# Side-chain replacements in a minibinder against a phage tail protein

The target is a phage tail protein from Aurantimonadaceae.

Target sequence: MSSFMIATFTPPDNPSPGTTETHEPKVIRADFGDGYTQAAPAGLNSDRAEIEATWEILTPPERDQLVAFFTERGGFAPFYYRFPWHAEARKWTVERWSETLVVGSYHRINATFRESFTLAV

Starting binder sequence: SKLEELKKENRKELKQIVDYIEEQKEKYIEDVIKKLKEEGEYSEEENQKIVEKKAKEFNAAMAKGVKKVEKYHKEQEEELAQ

The predicted pose of the binder on its target:
């Protein structure tokens, strides 16, 4: 096999307003015993972004498209997507998503995107 | 007729969707205001401008969503009419 390509997420629309991005950088701290403390990043990829994305209302085919993509990725397979406020696409996994029936057969979907630092192409 | 019934149900559904969107807008704006007050970074005048901007952005996004629902309804109605 030549190479594995990372899929690109092409949602029916950008996430709704209210989508949030959170950062919790991982840091190693050392106490030197004289009251002085040193801090440094815990590793190369110490700051992994997490985005809680919301699609407030989706038609049935739009919902099917999103769920099919998240299901195919299985929570572990990374994919590219550029959020509107980001300069470039980044790699993500979605380990968790939920859907709520809000009117008739129309759904709201929430998904937790976690930044992926895999080296796959 | 079946077509008239579908059109009636679609109009009712669209009204329910618009009502739902208005409820979500109210919740979204309340959260924006809450976060602005917790951060305390800006004046009341600046906060109001931010709230107005966020409301406009929400409205634009939801208007796009409503158009998609209307298109889906039209496709259903056209399919049934055949």
């Amino acid at each position: 096999m030549s190479s594995f390509m990372i899929a690109t997420f092409t949602p029916p629309d950008n996430p709704s307003p209210g989508t949030t991005e959170t950062h919790e950088p991982k840091v190693i701290r050392a106490d030197f015993g004289d009251g002085y403390t040193q801090a440094a990043p815990a590793g190369l990829n110490s700051d992994r972004a997490e985005i809680e994305a919301t699609w407030e209302i989706l038609t049935p085919p739009e919902r099917d498209q999103l769920v099919a993509f998240f299901t195919e990725r299985g929570g572990f397979a990374p994919f590219y997507y550029r959020f509107p406020w980001h300069a470039e696409a980044r790699k993500w996994t979605v380990e968790r998503w939920s859907e709520t029936l809000v009117v008739g057969s129309y759904h709201r979907i929430n998904a937790t995107f976690r930044e992926s630092f895999t080296l796959a192409v | 007729s079946k077509l008239e019934e579908l059109k009636k149900e679609n109009r009712k559904e669209l009204k329910q969707i618009v009502d739902y969107i208005e409820e979500q807008k109210e919740k979204y704006i309340e959260d924006v205001i809450k976060k602005l007050k917790e951060e305390g970074e800006y004046s009341e005048e600046e906060n109001q401008k931010i709230v107005e901007k966020k409301a406009k952005e929400f409205n634009a996004a939801m208007a796009k969503g409503v158009k998609k629902v209307e298109k889906y309804h039209k496709e259903q109605e056209e399919e049934l009419a055949q």

All structures and all effects of sequence changes described here are computed predictions, not measurements.

Trial 1. With Q16E, Q24E and M62Q, the binder is predicted to bind worse, so the starting design remains the incumbent, the best so far. Position 16 still touches target V103, but position 24 now puts a negative charge beside target E56, and Q62 loses methionine's packing against that glutamate. Repulsion and lost packing are both plausible causes.

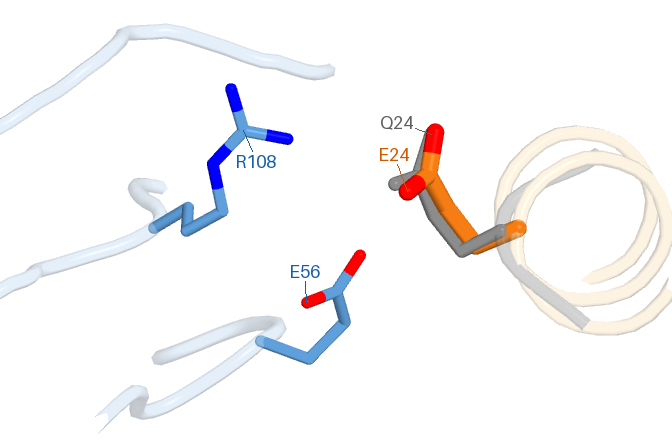
Q24E beside target E56 and R108, with the old side chain gray, the new one orange and target residues blue. Each close-up shows one of several predicted models, with close polar atoms joined by dashes; some don't hold up in repeat predictions, and the text doesn't count them.

Trial 2. I17V and Y28F together lower computed binding. The smaller valine still reaches target I57, V103 and Y106, and phenylalanine, lacking only tyrosine's hydroxyl, still lies against target P17 and G18. Elsewhere, binder Y20 and K68 lose hydrogen bonds to the target backbone, suggesting a shift in fit that cannot be assigned to either replacement.

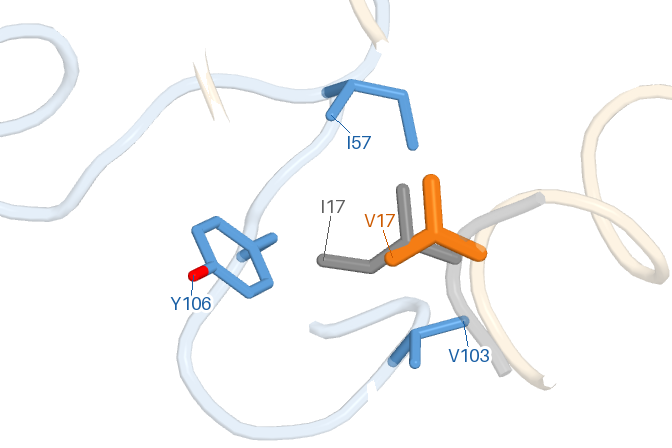
I17V among target I57, V103 and Y106.

Trial 3. Q24A leaves computed binding about the same, and the incumbent stays. Glutamine rests against target E56, whereas alanine's methyl group hardly reaches it. The neutral amide therefore seems to contribute little here.

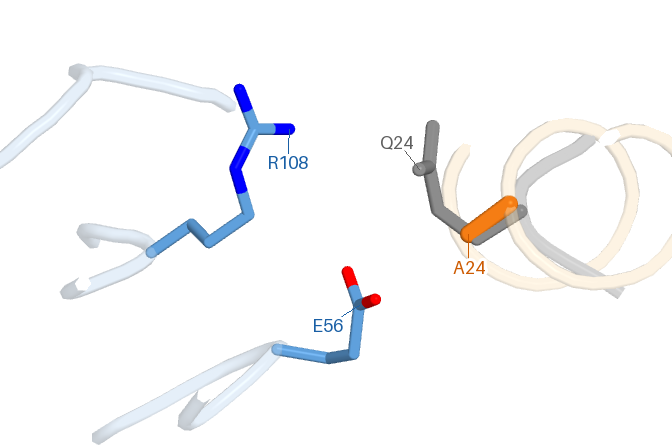
Q24A near target E56 and R108.

Trial 4. The pair E13A and E57G makes no appreciable difference to predicted binding and is not kept. Alanine gives up most of binder E13's contact with target Y106, while binder position 57 only grazes target P17 before and after. Neither glutamate appears essential. Binder Y20 again loses its backbone hydrogen bond, this time without evident cost.

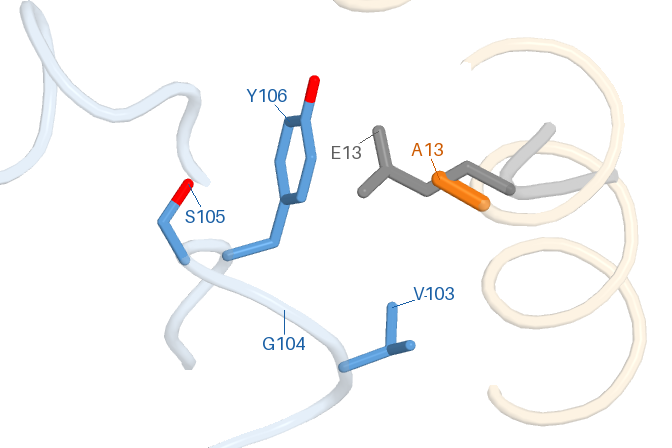
E13A beside target V103, G104, S105 and Y106.

Trial 5. The design carrying E13I and Q16P is predicted to bind more tightly and becomes the incumbent. Binder E13 lay against target Y106; isoleucine instead meets target V103, from which position 16 largely withdraws. A branched hydrocarbon plausibly suits this nonpolar patch better than a carboxylate does, although the trial does not separate its effect from the proline's.

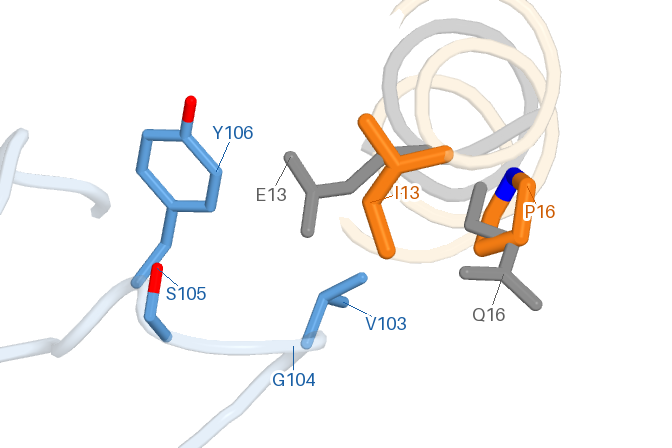
E13I and Q16P beside target V103, G104, S105 and Y106.

Trial 6. After I17L and K64I, computed binding is essentially unchanged, and the incumbent stands. Leucine keeps target I57 and V103 but leaves Y106, which binder I13 picks up. I64 gives up lysine's salt bridge to target D13. Either that bridge is worth little, or new packing, including binder I21 and M62 against target I57, offsets its loss.

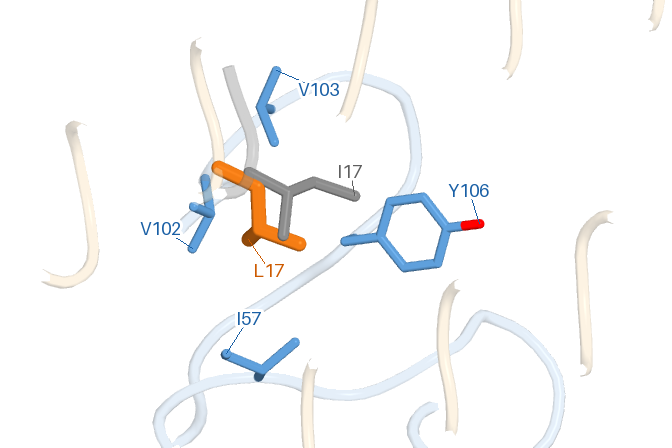
I17L among target I57, V102, V103 and Y106.

Trial 7. Q24K alone is predicted to destabilize the complex. Like glutamine, lysine lies against target E56, but it forms no salt bridge there and brings its positive charge close to target R108. It seems to incur repulsion without a compensating ion pair. A nearby acid does not guarantee that a basic side chain will help.

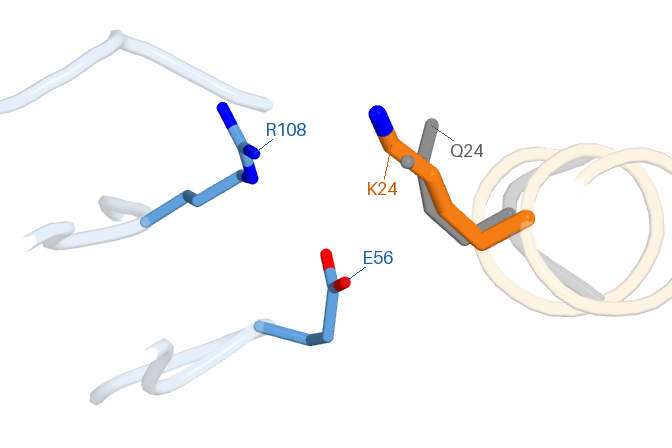
Q24K near target E56 and R108.

Trial 8. Combining I13V, I17M and F58E gives a design predicted to bind more weakly. All three positions keep their target partners, but position 58 now presents a carboxylate to target P17 in place of an aromatic ring. That is a likely mismatch for proline's nonpolar ring, though the shorter valine and more flexible methionine may share the blame.

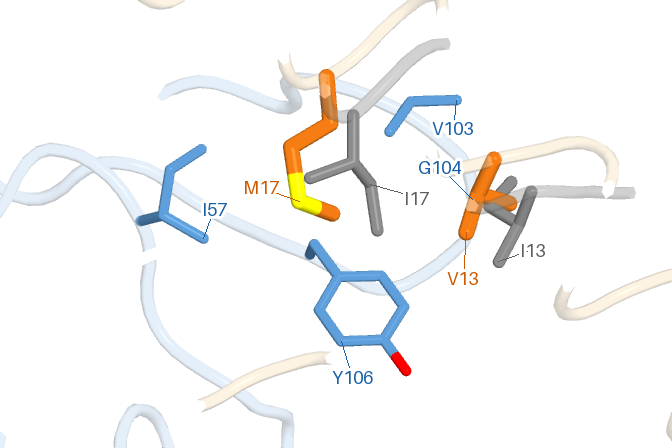
I17M and I13V with target I57, V103, G104 and Y106.

Trial 9. With Y72I, computed binding goes down sharply. Tyrosine spans target T59, P60 and P61, at the start of a helix, whereas isoleucine reaches only T59. Binder Y20 and K68 also lose their hydrogen bonds to the target backbone. Aromatic rings stack well on prolines, and this single replacement suggests that hydrophobicity cannot substitute for the ring's breadth and reach.

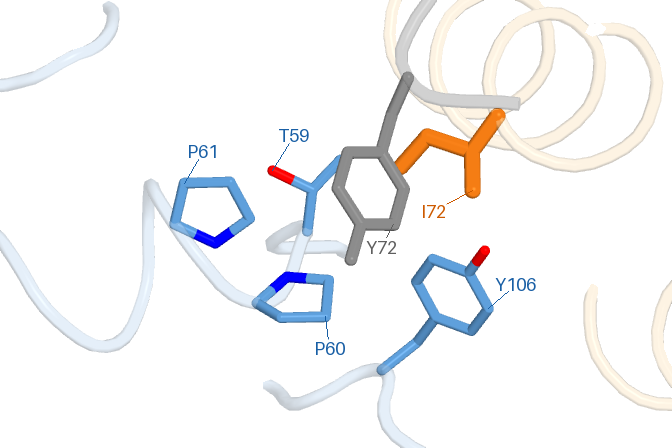
Y72I with target T59, P60, P61 and Y106.

Trial 10. The variant with E57D, K68F and Y72F is predicted to bind far worse. Its placement on the target is too uncertain for new contacts to be read. In the incumbent, binder K68 forms salt bridges with target D13 and E62 and a hydrogen bond to the backbone of target P12. Phenylalanine's side chain can do none of this, making K68F a reasonable suspect, though the other replacements may contribute.

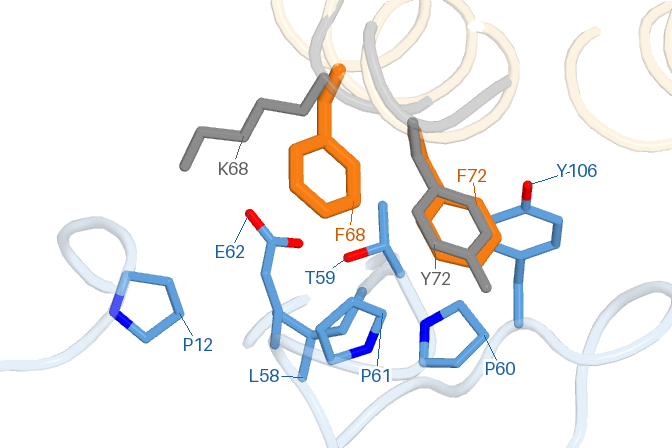
Y72F and K68F laid onto the incumbent's pose, with target P12, L58, T59, P60, P61, E62 and Y106.

Trial 11. V69I is predicted to stabilize the complex and joins E13I and Q16P in the incumbent. Valine touches target Y106; isoleucine, one carbon larger, keeps that contact and also reaches target I57. The gain belongs to this replacement alone, probably because it fills spare room between nonpolar side chains.

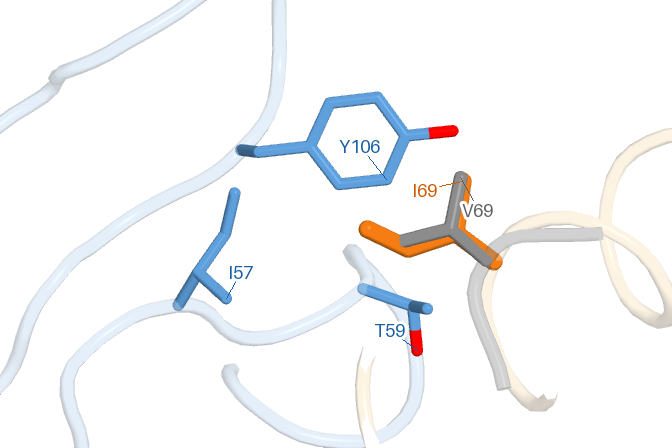
V69I beside target I57, T59 and Y106.

Trial 12. Computed binding falls with Q24N and K68N. N24 gains a hydrogen bond to target E56 and N68 makes one to target E62, but lysine's salt bridges and its bond to the backbone of target P12 disappear. A short, neutral amide seems a poor substitute for a long cation between two acids, although the effect of Q24N is not isolated.

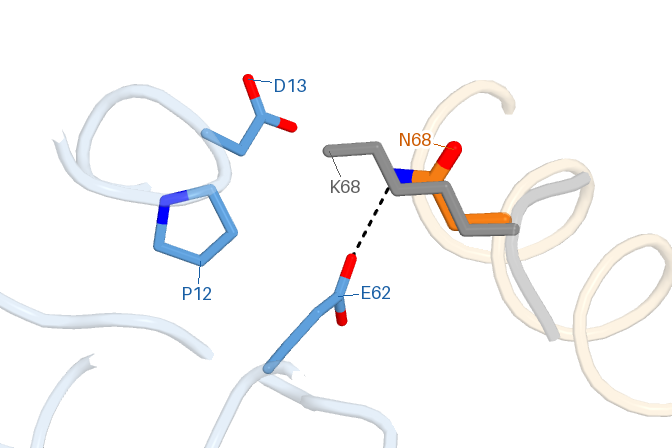
K68N with target P12, D13 and E62.

Trial 13. P16Q, Q24R and H73Q yield a design predicted to bind better, and all three pass into the incumbent. The restored Q16 lies against target V103 again, while Q73 loses histidine's hydrogen bond to target Y106. Arginine, like lysine in trial 7, sits near the positive charge of target R108, but it also packs against that residue and forms a salt bridge with target E56. That pairing may explain the gain, as may removing a proline from the binder's first helix.

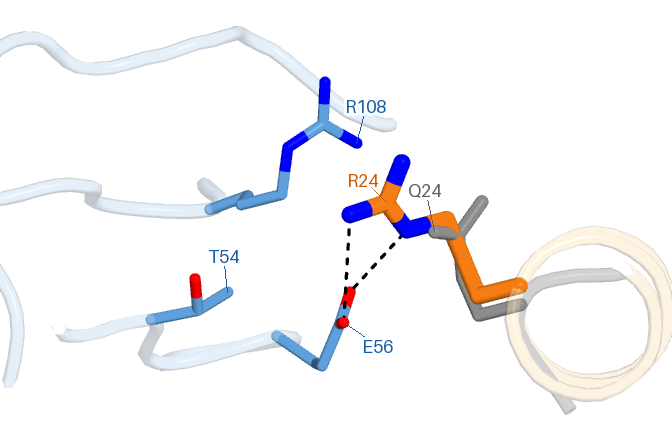
Q24R with target T54, E56 and R108.

Trial 14. F58W is predicted to bind about as well as the incumbent and is not adopted. Tryptophan retains phenylalanine's contact with target P17 and extends to target E56. The smaller ring apparently already covers the useful surface.

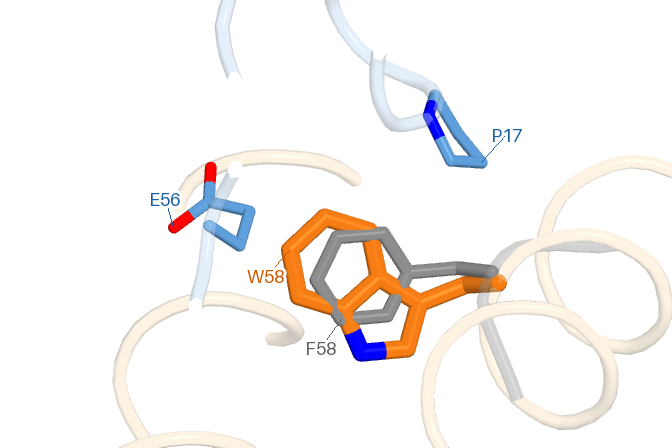
F58W beside target P17 and E56.

Trial 15. Y28F paired with F58L is predicted to weaken binding. F28 keeps target G18 but loses P17, which leucine still touches without an aromatic face. Binder Y20 and R24 also lose packing against target E56. Poorer coverage of the proline is a possible cause. Both trials containing Y28F fare worse, but neither tests it alone.

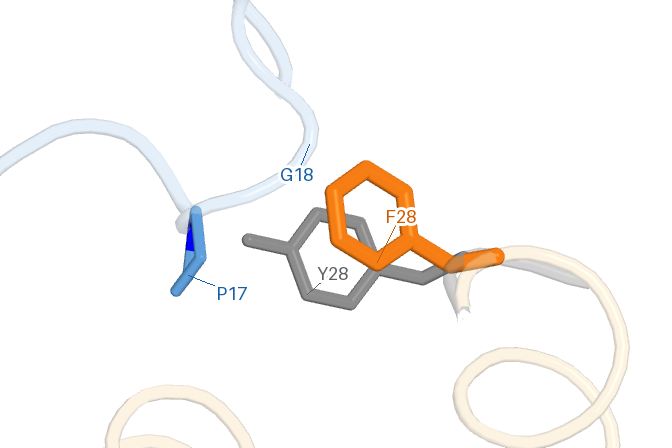
Y28F beside target P17 and G18.

Trial 16. Q16N, A61L and M62F together are predicted to destabilize the complex greatly. N16 still meets target V103, L61 still meets target P17, and F62 adds P17 to methionine's contact with target E56. Binder Y20 loses target I57, and binder R24 stops packing against target R108. These contacts do not readily explain so large a drop; crowding by two bulkier side chains is one possibility.

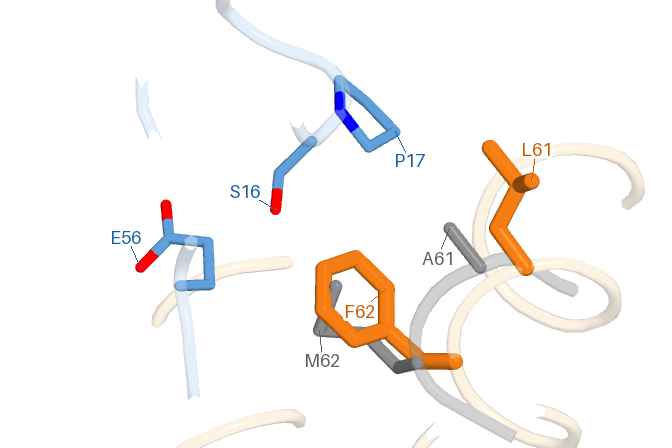
M62F and A61L with target S16, P17 and E56.

The best design overall is the incumbent from trial 13, predicted to bind far more tightly than the start. It carries E13I, Q24R, V69I and H73Q, with position 16 back at glutamine.

Final binder sequence: SKLEELKKENRKILKQIVDYIEERKEKYIEDVIKKLKEEGEYSEEENQKIVEKKAKEFNAAMAKGVKKIEKYQKEQEEELAQ

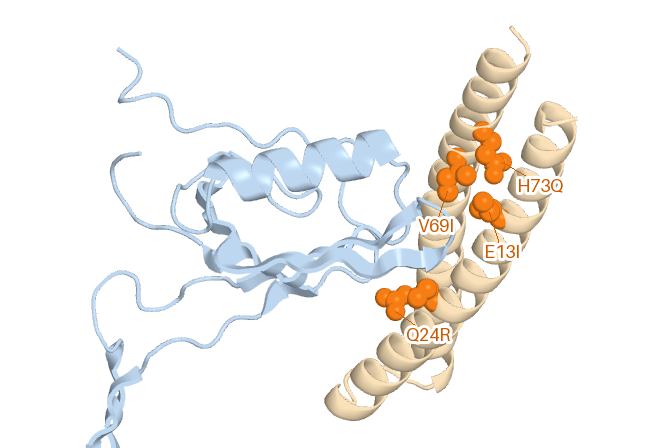
The final complex, with the target pale blue, the binder pale orange and side chains that differ from the start as orange spheres.

The predictions favor branched nonpolar side chains over the target patch formed by I57, V103 and Y106, supplied here by isoleucines at binder positions 13, 17 and 69. At the target's charged E56 and R108 pair, binder Y20 hydrogen bonds to both, although no trial replaces it. Beside it, the favored design has arginine at 24, forming a salt bridge to target E56; its benefit is seen only alongside other replacements.

They also favor aromatic rings against the target's prolines: binder Y72 over P60 and P61, and binder Y28 with phenylalanine or tryptophan at 58 over P17. Binder position 68 appears to need a long, positive side chain such as lysine to link target D13 and E62. The salt bridge from binder K64 and the hydrogen bond from binder H73 look more dispensable.

The clearest replacements to avoid, each predicted to be harmful alone, are isoleucine at 72 and lysine at 24. Combined replacements argue more tentatively against an acid at 24 or 58, removing the charge at 68, losing the hydroxyl at 28, and adding bulk at 61 and 62 together.